# Design review: a minibinder for a protochlorophyllide reductase subunit B-like domain

The binder covers a largely nonpolar surface made of two stretches of the target. One is a proline-rich turn leading into a helix that carries a phenylalanine and an isoleucine. The other is a loop presenting an aspartate, a leucine and a valine. The target is a light-independent protochlorophyllide reductase subunit B-like C-terminal domain-containing protein from Chloroflexota, and the sequence may be only one domain of it. All structures and binding effects here are computed, not measured, and may be mistaken.

Target sequence: MGQTQEGGILKTMSWDDELWRKLKDAISPMPPFIRKKALKMIIEASEDFAQERGAEIVEEEDLVRAAREKVPDLVRQSVMDALAEQGIRTNGLM

Starting binder, 76 residues: HLSPAEQRRENLRILRILLRILSRKIRIARRNGKPKIAKEAEEKRNDFIEMAKEGEDAAAVRRNLEFLVKMLIKAL

Modelled complex:
């Protein structure tokens, strides 16, 4: 029911609606192939972290942790900057 | 105004230039003591080379290479 296909990627958990929108906006400037892979990686890691803490809804802390810990070194700072531009609290958690 | 074939040739020409730039930046990343970043960039470069050889949309591959070069420059 809450599954959404985005660039061939399916979320399998509910996400806070504003958080989901911010993620999509942060990733949208990326080129097609990189965007698809980045989005898949971030969604899967965020959902894993939410499940790890026993949550039913993916929240901001899960997304920030996913970006910090699971995104490749090459693009990590750029991803973190893009999330911060959308109003996601990434400072002090590096 | 370019035909589809002319657009493909132009995009492939630009791809070759971007690959040369990218390979140079990967070598610099290794010399700067950033071997994990260099390895990540090299793996992506090789993926895009293969996509281009398989006839993937040359304009899309070009845009991904441009992004990769930009990210690598920021990481140096």
């Amino acid at each position: 029911m809450g599954q959404t296909q985005e660039g061939g990627i399916l979320k399998t958990m509910s996400w806070d609606d504003e958080l989901w929108r911010k993620l999509k906006d942060a990733i949208s400037p990326m080129p097609p192939f990189i965007r698809k892979k980045a989005l898949k990686m971030i969604i899967e890691a965020s959902e894993d972290f939410a499940q790890e803490r026993g949550a039913e809804i993916v929240e901001e802390e899960d997304l920030v942790r996913a970006a910090r810990e699971k995104v490749p070194d090459l693009v990590r700072q750029s991803v973190m900057d893009a999330l911060a531009e959308q109003g996601i609290r990434t400072n002090g958690l590096m | 105004h370019l035909s589809p074939a002319e657009q493909r040739r132009e995009n492939l020409r630009i791809l070759r230039i971007l690959l040369r730039i990218l390979s140079r930046k990967i070598r610099i990343a290794r010399r700067n003591g950033k071997p994990k970043i260099a390895k990540e960039a090299e793996e992506k470069r090789n993926d895009f080379i293969e996509m281009a050889k398989e006839g993937e949309d040359a304009a899309a591959v070009r845009r991904n290479l441009e992004f990769l070069v930009k990210m690598l420059i920021k990481a140096l």

The binder's second and third helices form the interface. Binder residues F48, M51, A60, N64 and F67 meet the target's M30–I34 stretch, while K36, I37, E40, M71 and L72 meet its P72–S78 stretch. Each variant is built on and compared with the reference, meaning the best design so far, initially the starting binder.

## 1. M51L

The M51L variant is predicted to be a much poorer binder. M51, on the second helix, rests against target F33 in the reference, but with leucine the complex cannot be modelled reliably. Both side chains are hydrophobic, so shape may be the issue: leucine is branched and lacks methionine's flexible reach. The change is dropped.

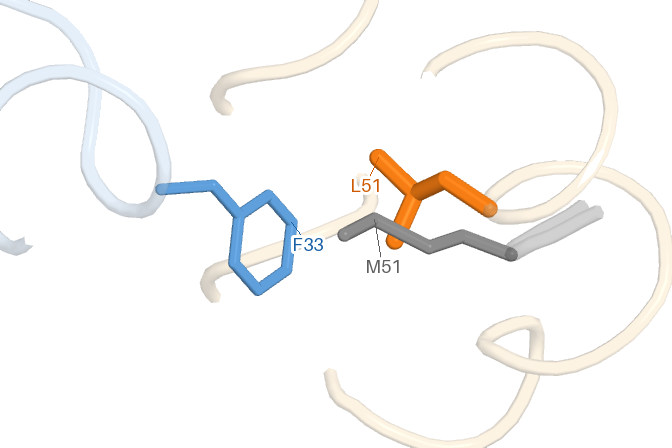
M51L is laid onto the earlier pose beside target F33, with the old side chain in gray, the new one in orange and the target's residues in blue. Only one of the repeated predictions is pictured each time, with dashes for its possible hydrogen bonds; the discussion ignores those that don't recur across predictions.

## 2. N64I

Against the target, the N64I form is predicted to perform far worse than the reference. N64, on the third helix, sits against target P31, F33 and I34 and hydrogen-bonds to the I34 backbone. Isoleucine cannot make that bond, and the variant has no dependable placement. This position probably needs a polar group despite its oily surroundings, and asparagine stays.

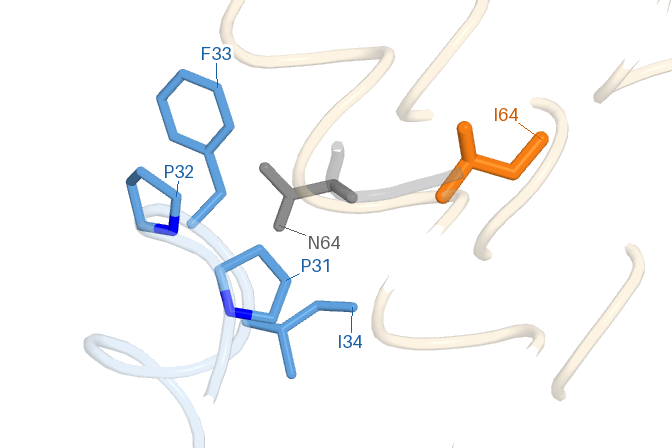
N64I is superimposed on the earlier pose, with target P31, P32, F33 and I34.

## 3. L72F

The L72F variant is expected to bind far less tightly. Binder L72, late in the third helix, makes a leucine-to-leucine contact with target L74. With phenylalanine the binding arrangement becomes uncertain, perhaps because a broad, rigid ring does not fit the same space. The reference keeps L72.

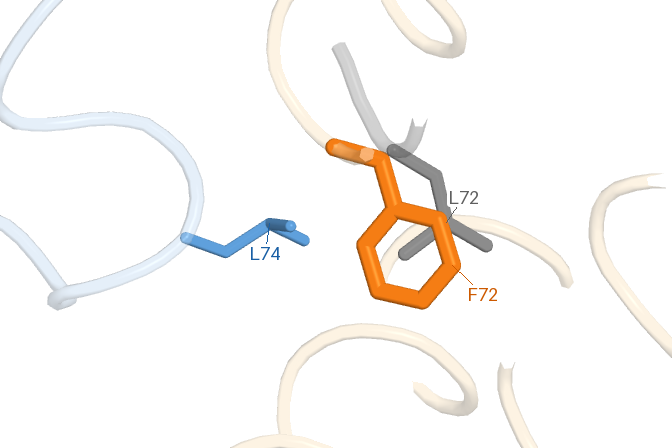
L72F is shown close up with target L74.

## 4. M51F

In the prediction, M51F engages the target less strongly than the reference does. An aromatic ring could in principle stack with target F33, which methionine touches, yet no trustworthy complex emerges. Together with leucine, this suggests that hydrophobicity alone is insufficient here, and methionine is retained.

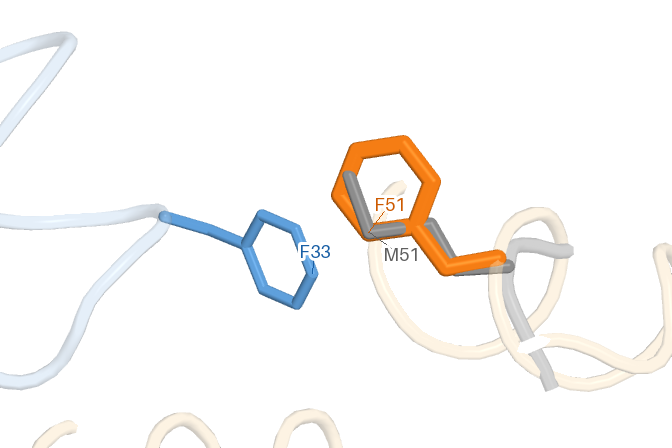
M51F is overlaid on the earlier pose next to target F33.

## 5. A41M

Variant A41M shows a large predicted loss in affinity. A41, on the second helix, only grazes target L74. Methionine leaves the binder without a well-defined position on the target, possibly because the gap is too narrow for a long side chain. The change is discarded.

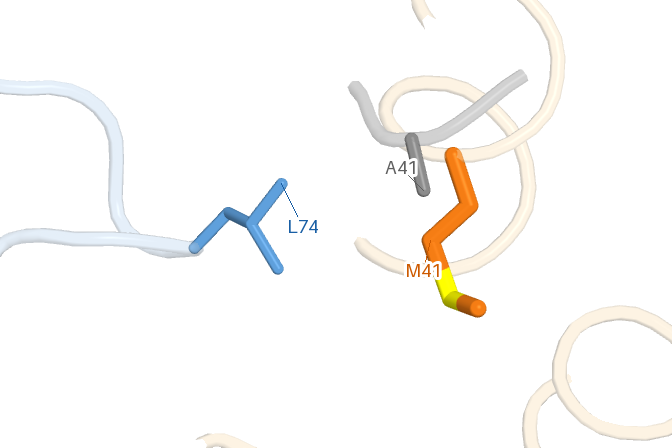
A41M is placed on the earlier pose near target L74.

## 6. F67Y

With F67Y, the computed outcome for binding is an improvement. F67, on the third helix, lies against target M30, P31 and I34, and tyrosine touches the same residues. The ring is preserved and the added hydroxyl has no identified hydrogen-bond partner on the target, so the contacts do not explain the gain. This variant becomes the reference.

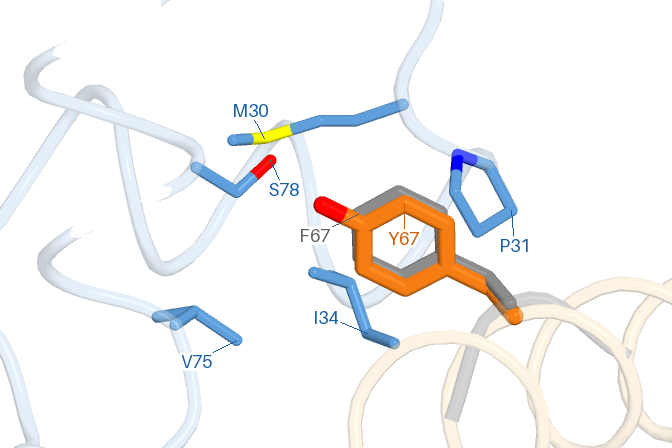
F67Y is seen among target M30, P31, I34, V75 and S78.

## 7. K25G

The K25G variant is predicted to be a roughly equivalent binder. Position 25 is on the first helix and has no sustained contact with the target as either lysine or glycine. Glycine generally destabilizes helices, but no clear cost appears in this comparison. The reference keeps K25.

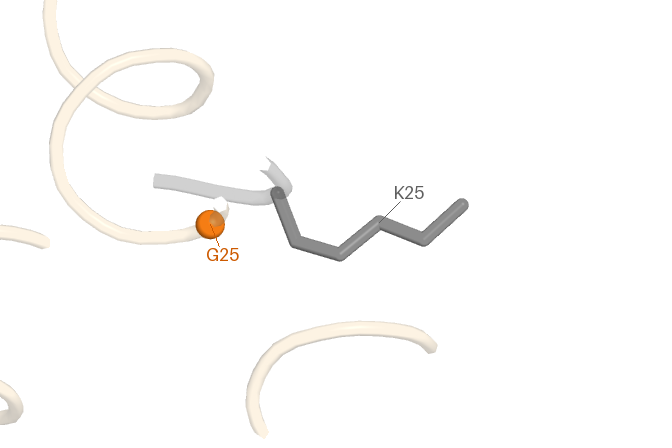
K25G is shown alone, as no target residue is close enough to be drawn.

## 8. E40L/N64E

The E40L/N64E form performs far worse than the reference in the prediction. Binder E40, on the second helix, hydrogen-bonds to the target backbone at D73 and L74, and N64 now does so at both F33 and I34. Leucine cannot form such bonds, and glutamate at 64 may be too long to keep them. The variant cannot be placed reliably and is dropped, with the share of each change unknown.

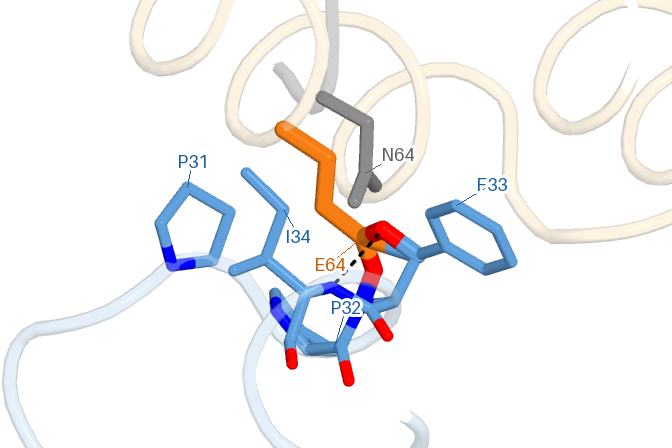
The N64E change appears with target P31, P32, F33 and I34.

## 9. E56T/Y67F

The E56T/Y67F variant is expected to bind far less tightly than the reference. Binder E56 lies in the loop between the second and third helices and just brushes target F33, while Y67 covers target M30, P31 and I34. No credible binding arrangement results. Returning to phenylalanine gives up the gain of variant 6, but the effect of threonine is not tested alone. Neither change is kept.

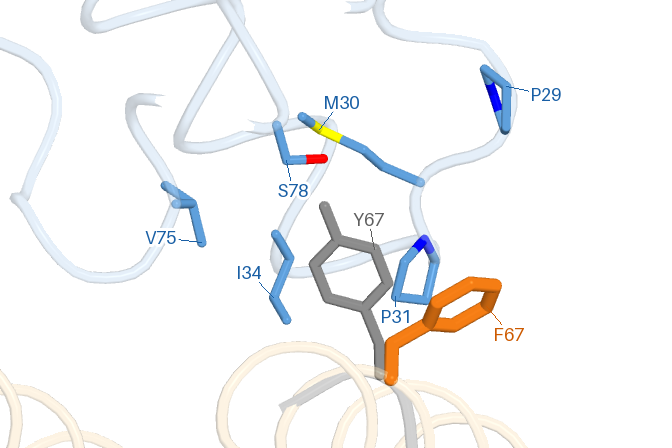
Y67F is laid onto the earlier pose, with target P29, M30, P31, I34, V75 and S78.

## 10. V61L/Y67T

As modelled, V61L/Y67T engages the target far less strongly. At binder position 61, on the third helix, leucine loses valine's faint touch on target F33. Threonine at 67 keeps target P31 but no longer reaches M30 or I34.

Elsewhere, binder F48 leaves target I34, A60 leaves F33, and N64 loses its bond to the F33 backbone. New contacts from binder A41, M71 and K74 to target L74, I34 and Q77, respectively, do not compensate. Losing the ring plausibly unsettles the interface, though V61L may contribute. The reference stands.

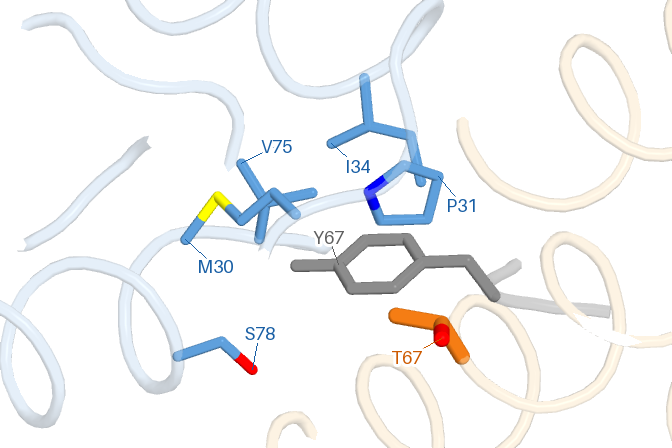
Y67T is drawn with target M30, P31, I34, V75 and S78.

## 11. N64I/Y67V

Variant N64I/Y67V brings a large computed loss in affinity. It removes both the backbone-bonding amide at binder position 64 and the ring that covers target M30, P31 and I34, and its placement is unresolved. N64I is already very damaging alone in variant 2, so little can be learned about valine. Both changes are set aside.

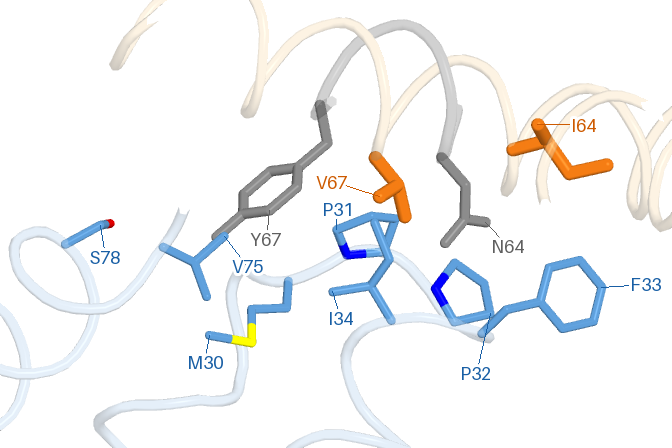
N64I/Y67V is superimposed on the earlier pose, with target M30, P31, P32, F33, I34, V75 and S78.

## 12. F48Y

With F48Y, predicted binding declines steeply. F48, on the second helix, touches both target F33 and I34, whereas tyrosine keeps only I34. The hydroxyl may be hard to accommodate in this nonpolar spot and may displace the ring. The same substitution that helps at position 67 therefore hurts here, and F48 stays.

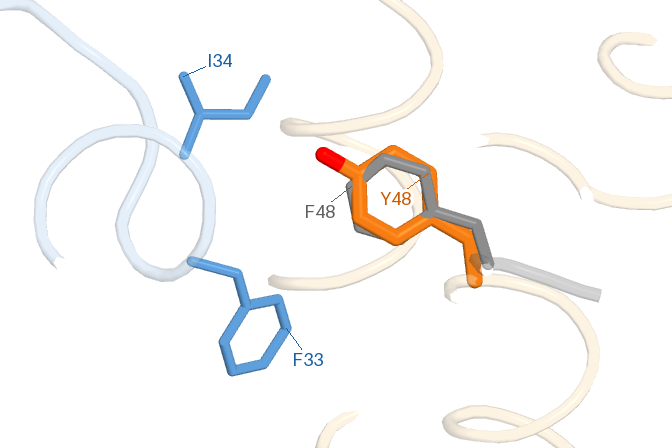
F48Y is shown beside target F33 and I34.

## 13. K36N

The K36N variant is predicted to be an impaired binder. Binder K36, early in the second helix, lies along target D73 and forms a salt bridge with it. The shorter, neutral asparagine hardly reaches D73, and the lost charge pair is the likely cost.

Binder E40 also stops packing against D73, and M51 and A60 come away from target F33. Binder A41 gains contact with target L74, and binder K74 with Q77 and S78, which suggests a shift across the interface. Lysine is retained.

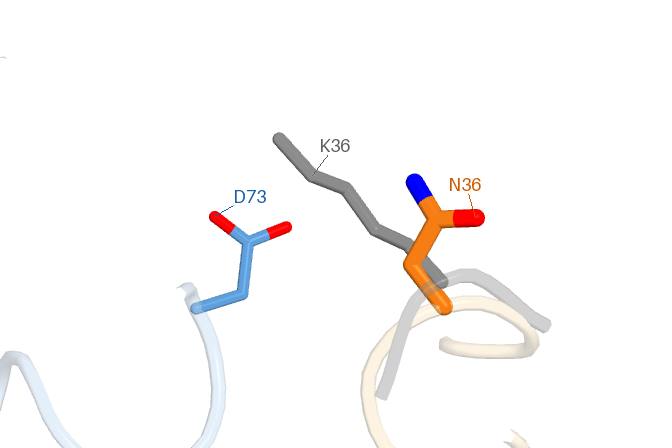
K36N is seen with target D73.

## 14. K44A

Against the target, the K44A form is predicted to perform better than the reference. Binder K44, on the second helix, puts a positive charge close to target K37. Alanine makes no lasting contact with the target, so the benefit probably comes from removing repulsion, and alanine also suits a helix. The new reference carries K44A and F67Y.

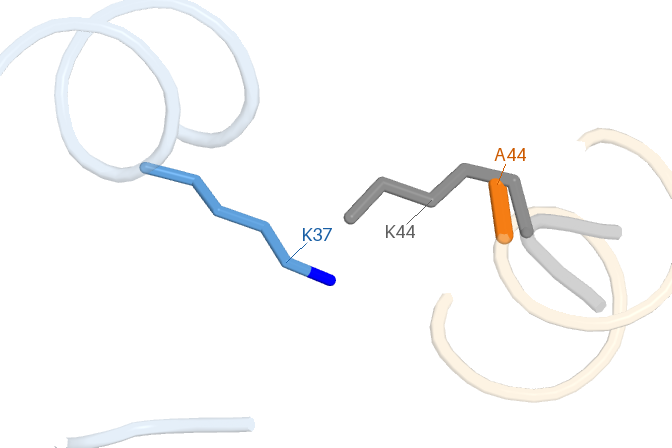
K44A is shown close up with target K37.

## 15. E40K

The E40K variant is expected to bind far less tightly. Binder E40 sits against target P72 and D73, near the negative charge of D73, so lysine might seem a better match. However, the glutamate also hydrogen-bonds to the backbone of D73 and L74, and lysine cannot accept hydrogen bonds. The complex is no longer modelled convincingly, suggesting that those bonds outweigh the repulsion. E40 stays.

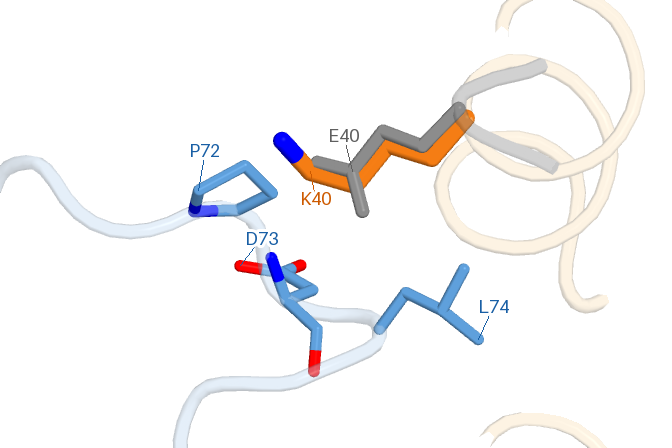
E40K is overlaid on the earlier pose, with target P72, D73 and L74.

## 16. R63A

In the prediction, R63A engages the target about as strongly as the reference does. R63, on the third helix, only skims target P31 and P32, and alanine keeps a light touch on P31. The long, charged side chain appears to add little, and the change is not carried forward.

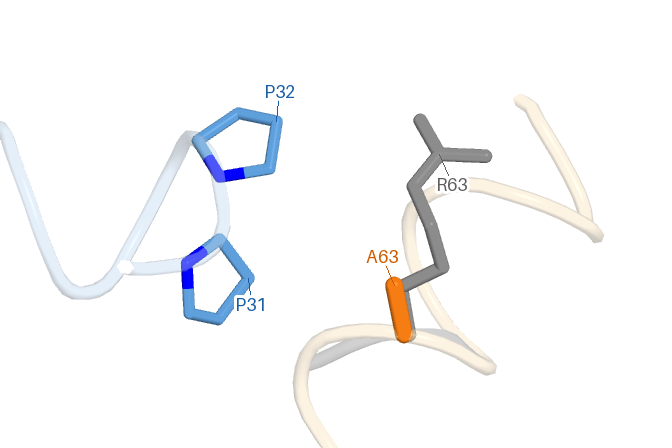
R63A appears next to target P31 and P32.

## 17. N64D/M71E

Variant N64D/M71E shows a predicted gain in affinity. Aspartate at binder position 64 keeps asparagine's contacts, including the bonds to the backbone of target F33 and I34, and adds contact with P32. These target residues begin a helix, where free backbone NH groups tend to welcome a negative charge.

Farther along the binder's third helix, M71 touches target L74, V75 and S78. Glutamate gives up L74, keeps V75 and hydrogen-bonds to S78. Binder V61 also settles against target F33. Either change could account for the gain, and both enter the reference.

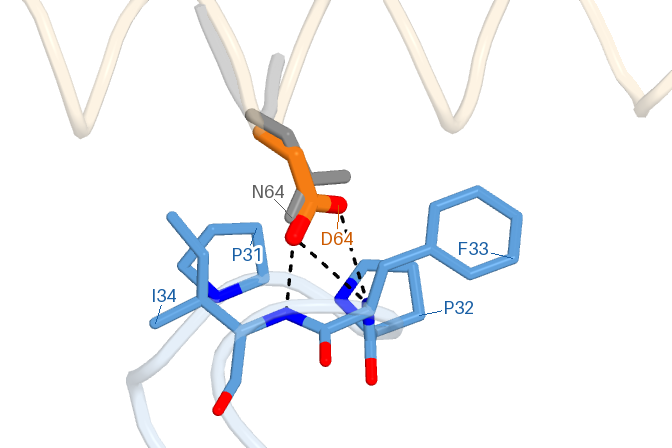
The N64D change is drawn with target P31, P32, F33 and I34.

## 18. M51N

With M51N, the computed outcome for binding is a decline. Methionine rests against target F33, but the shorter, polar asparagine scarcely meets it. Binder A60 also loses F33, and D64 loses target P32. Like the leucine and phenylalanine results, this suggests that methionine's combination of length, flexibility and hydrophobicity suits the site. The change is dropped.

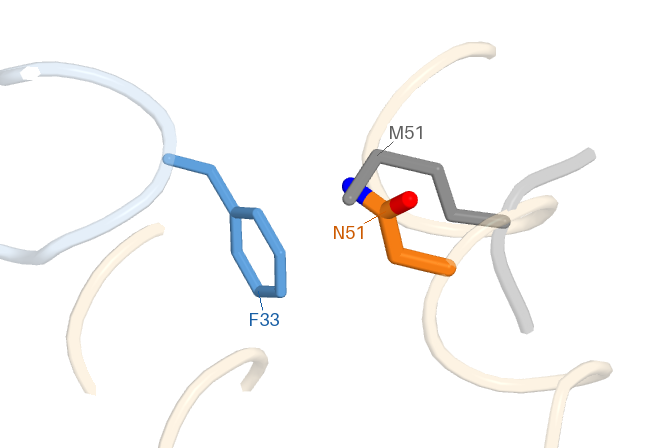
M51N is shown beside target F33.

## The resulting design

The best design is variant 17, which carries K44A/N64D/F67Y/M71E and is predicted to bind far better than the starting binder.

Final sequence: HLSPAEQRRENLRILRILLRILSRKIRIARRNGKPKIAKEAEEARNDFIEMAKEGEDAAAVRRDLEYLVKELIKAL

Its interface is modelled with confidence and includes a salt bridge from binder D47 to target K37 that the starting design lacks.

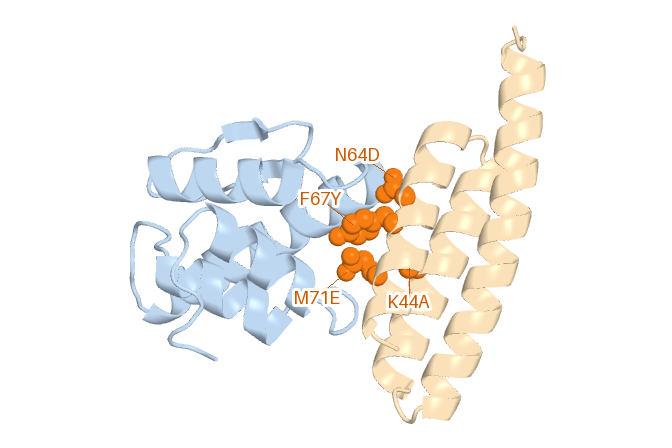
The whole final complex is shown with the target in pale blue, the binder in pale orange and the side chains that differ from the start as orange spheres.

## What this target wants from a binder

The predictions favor a polar anchor on each stretch of target backbone. Binder E40 accepts hydrogen bonds from target D73 and L74, and a short acceptor at position 64, asparagine or aspartate, does the same at F33 and I34. The best design pairs D64 with E71, which bonds to target S78.

Around these anchors, the predictions favor closely fitted packing. Binder M51, A60 and V61 meet target F33, F48 meets I34, and Y67 covers P31 and I34. Binder I37 and L72 hold target L74, with a small alanine nearby at 41. For charge, they favor lysine at binder position 36 opposite target D73, and alanine over lysine at 44 near target K37. Binder positions 25 and 63 tolerate the changes tried.

The changes to avoid, on these predictions, are those that strip either anchor of its hydrogen-bond acceptor, add bulk at 41 or 72, put a hydroxyl on F48, or replace M51 with leucine, phenylalanine or asparagine. Removing the ring at 67 also looks risky, although it is tested only alongside other changes.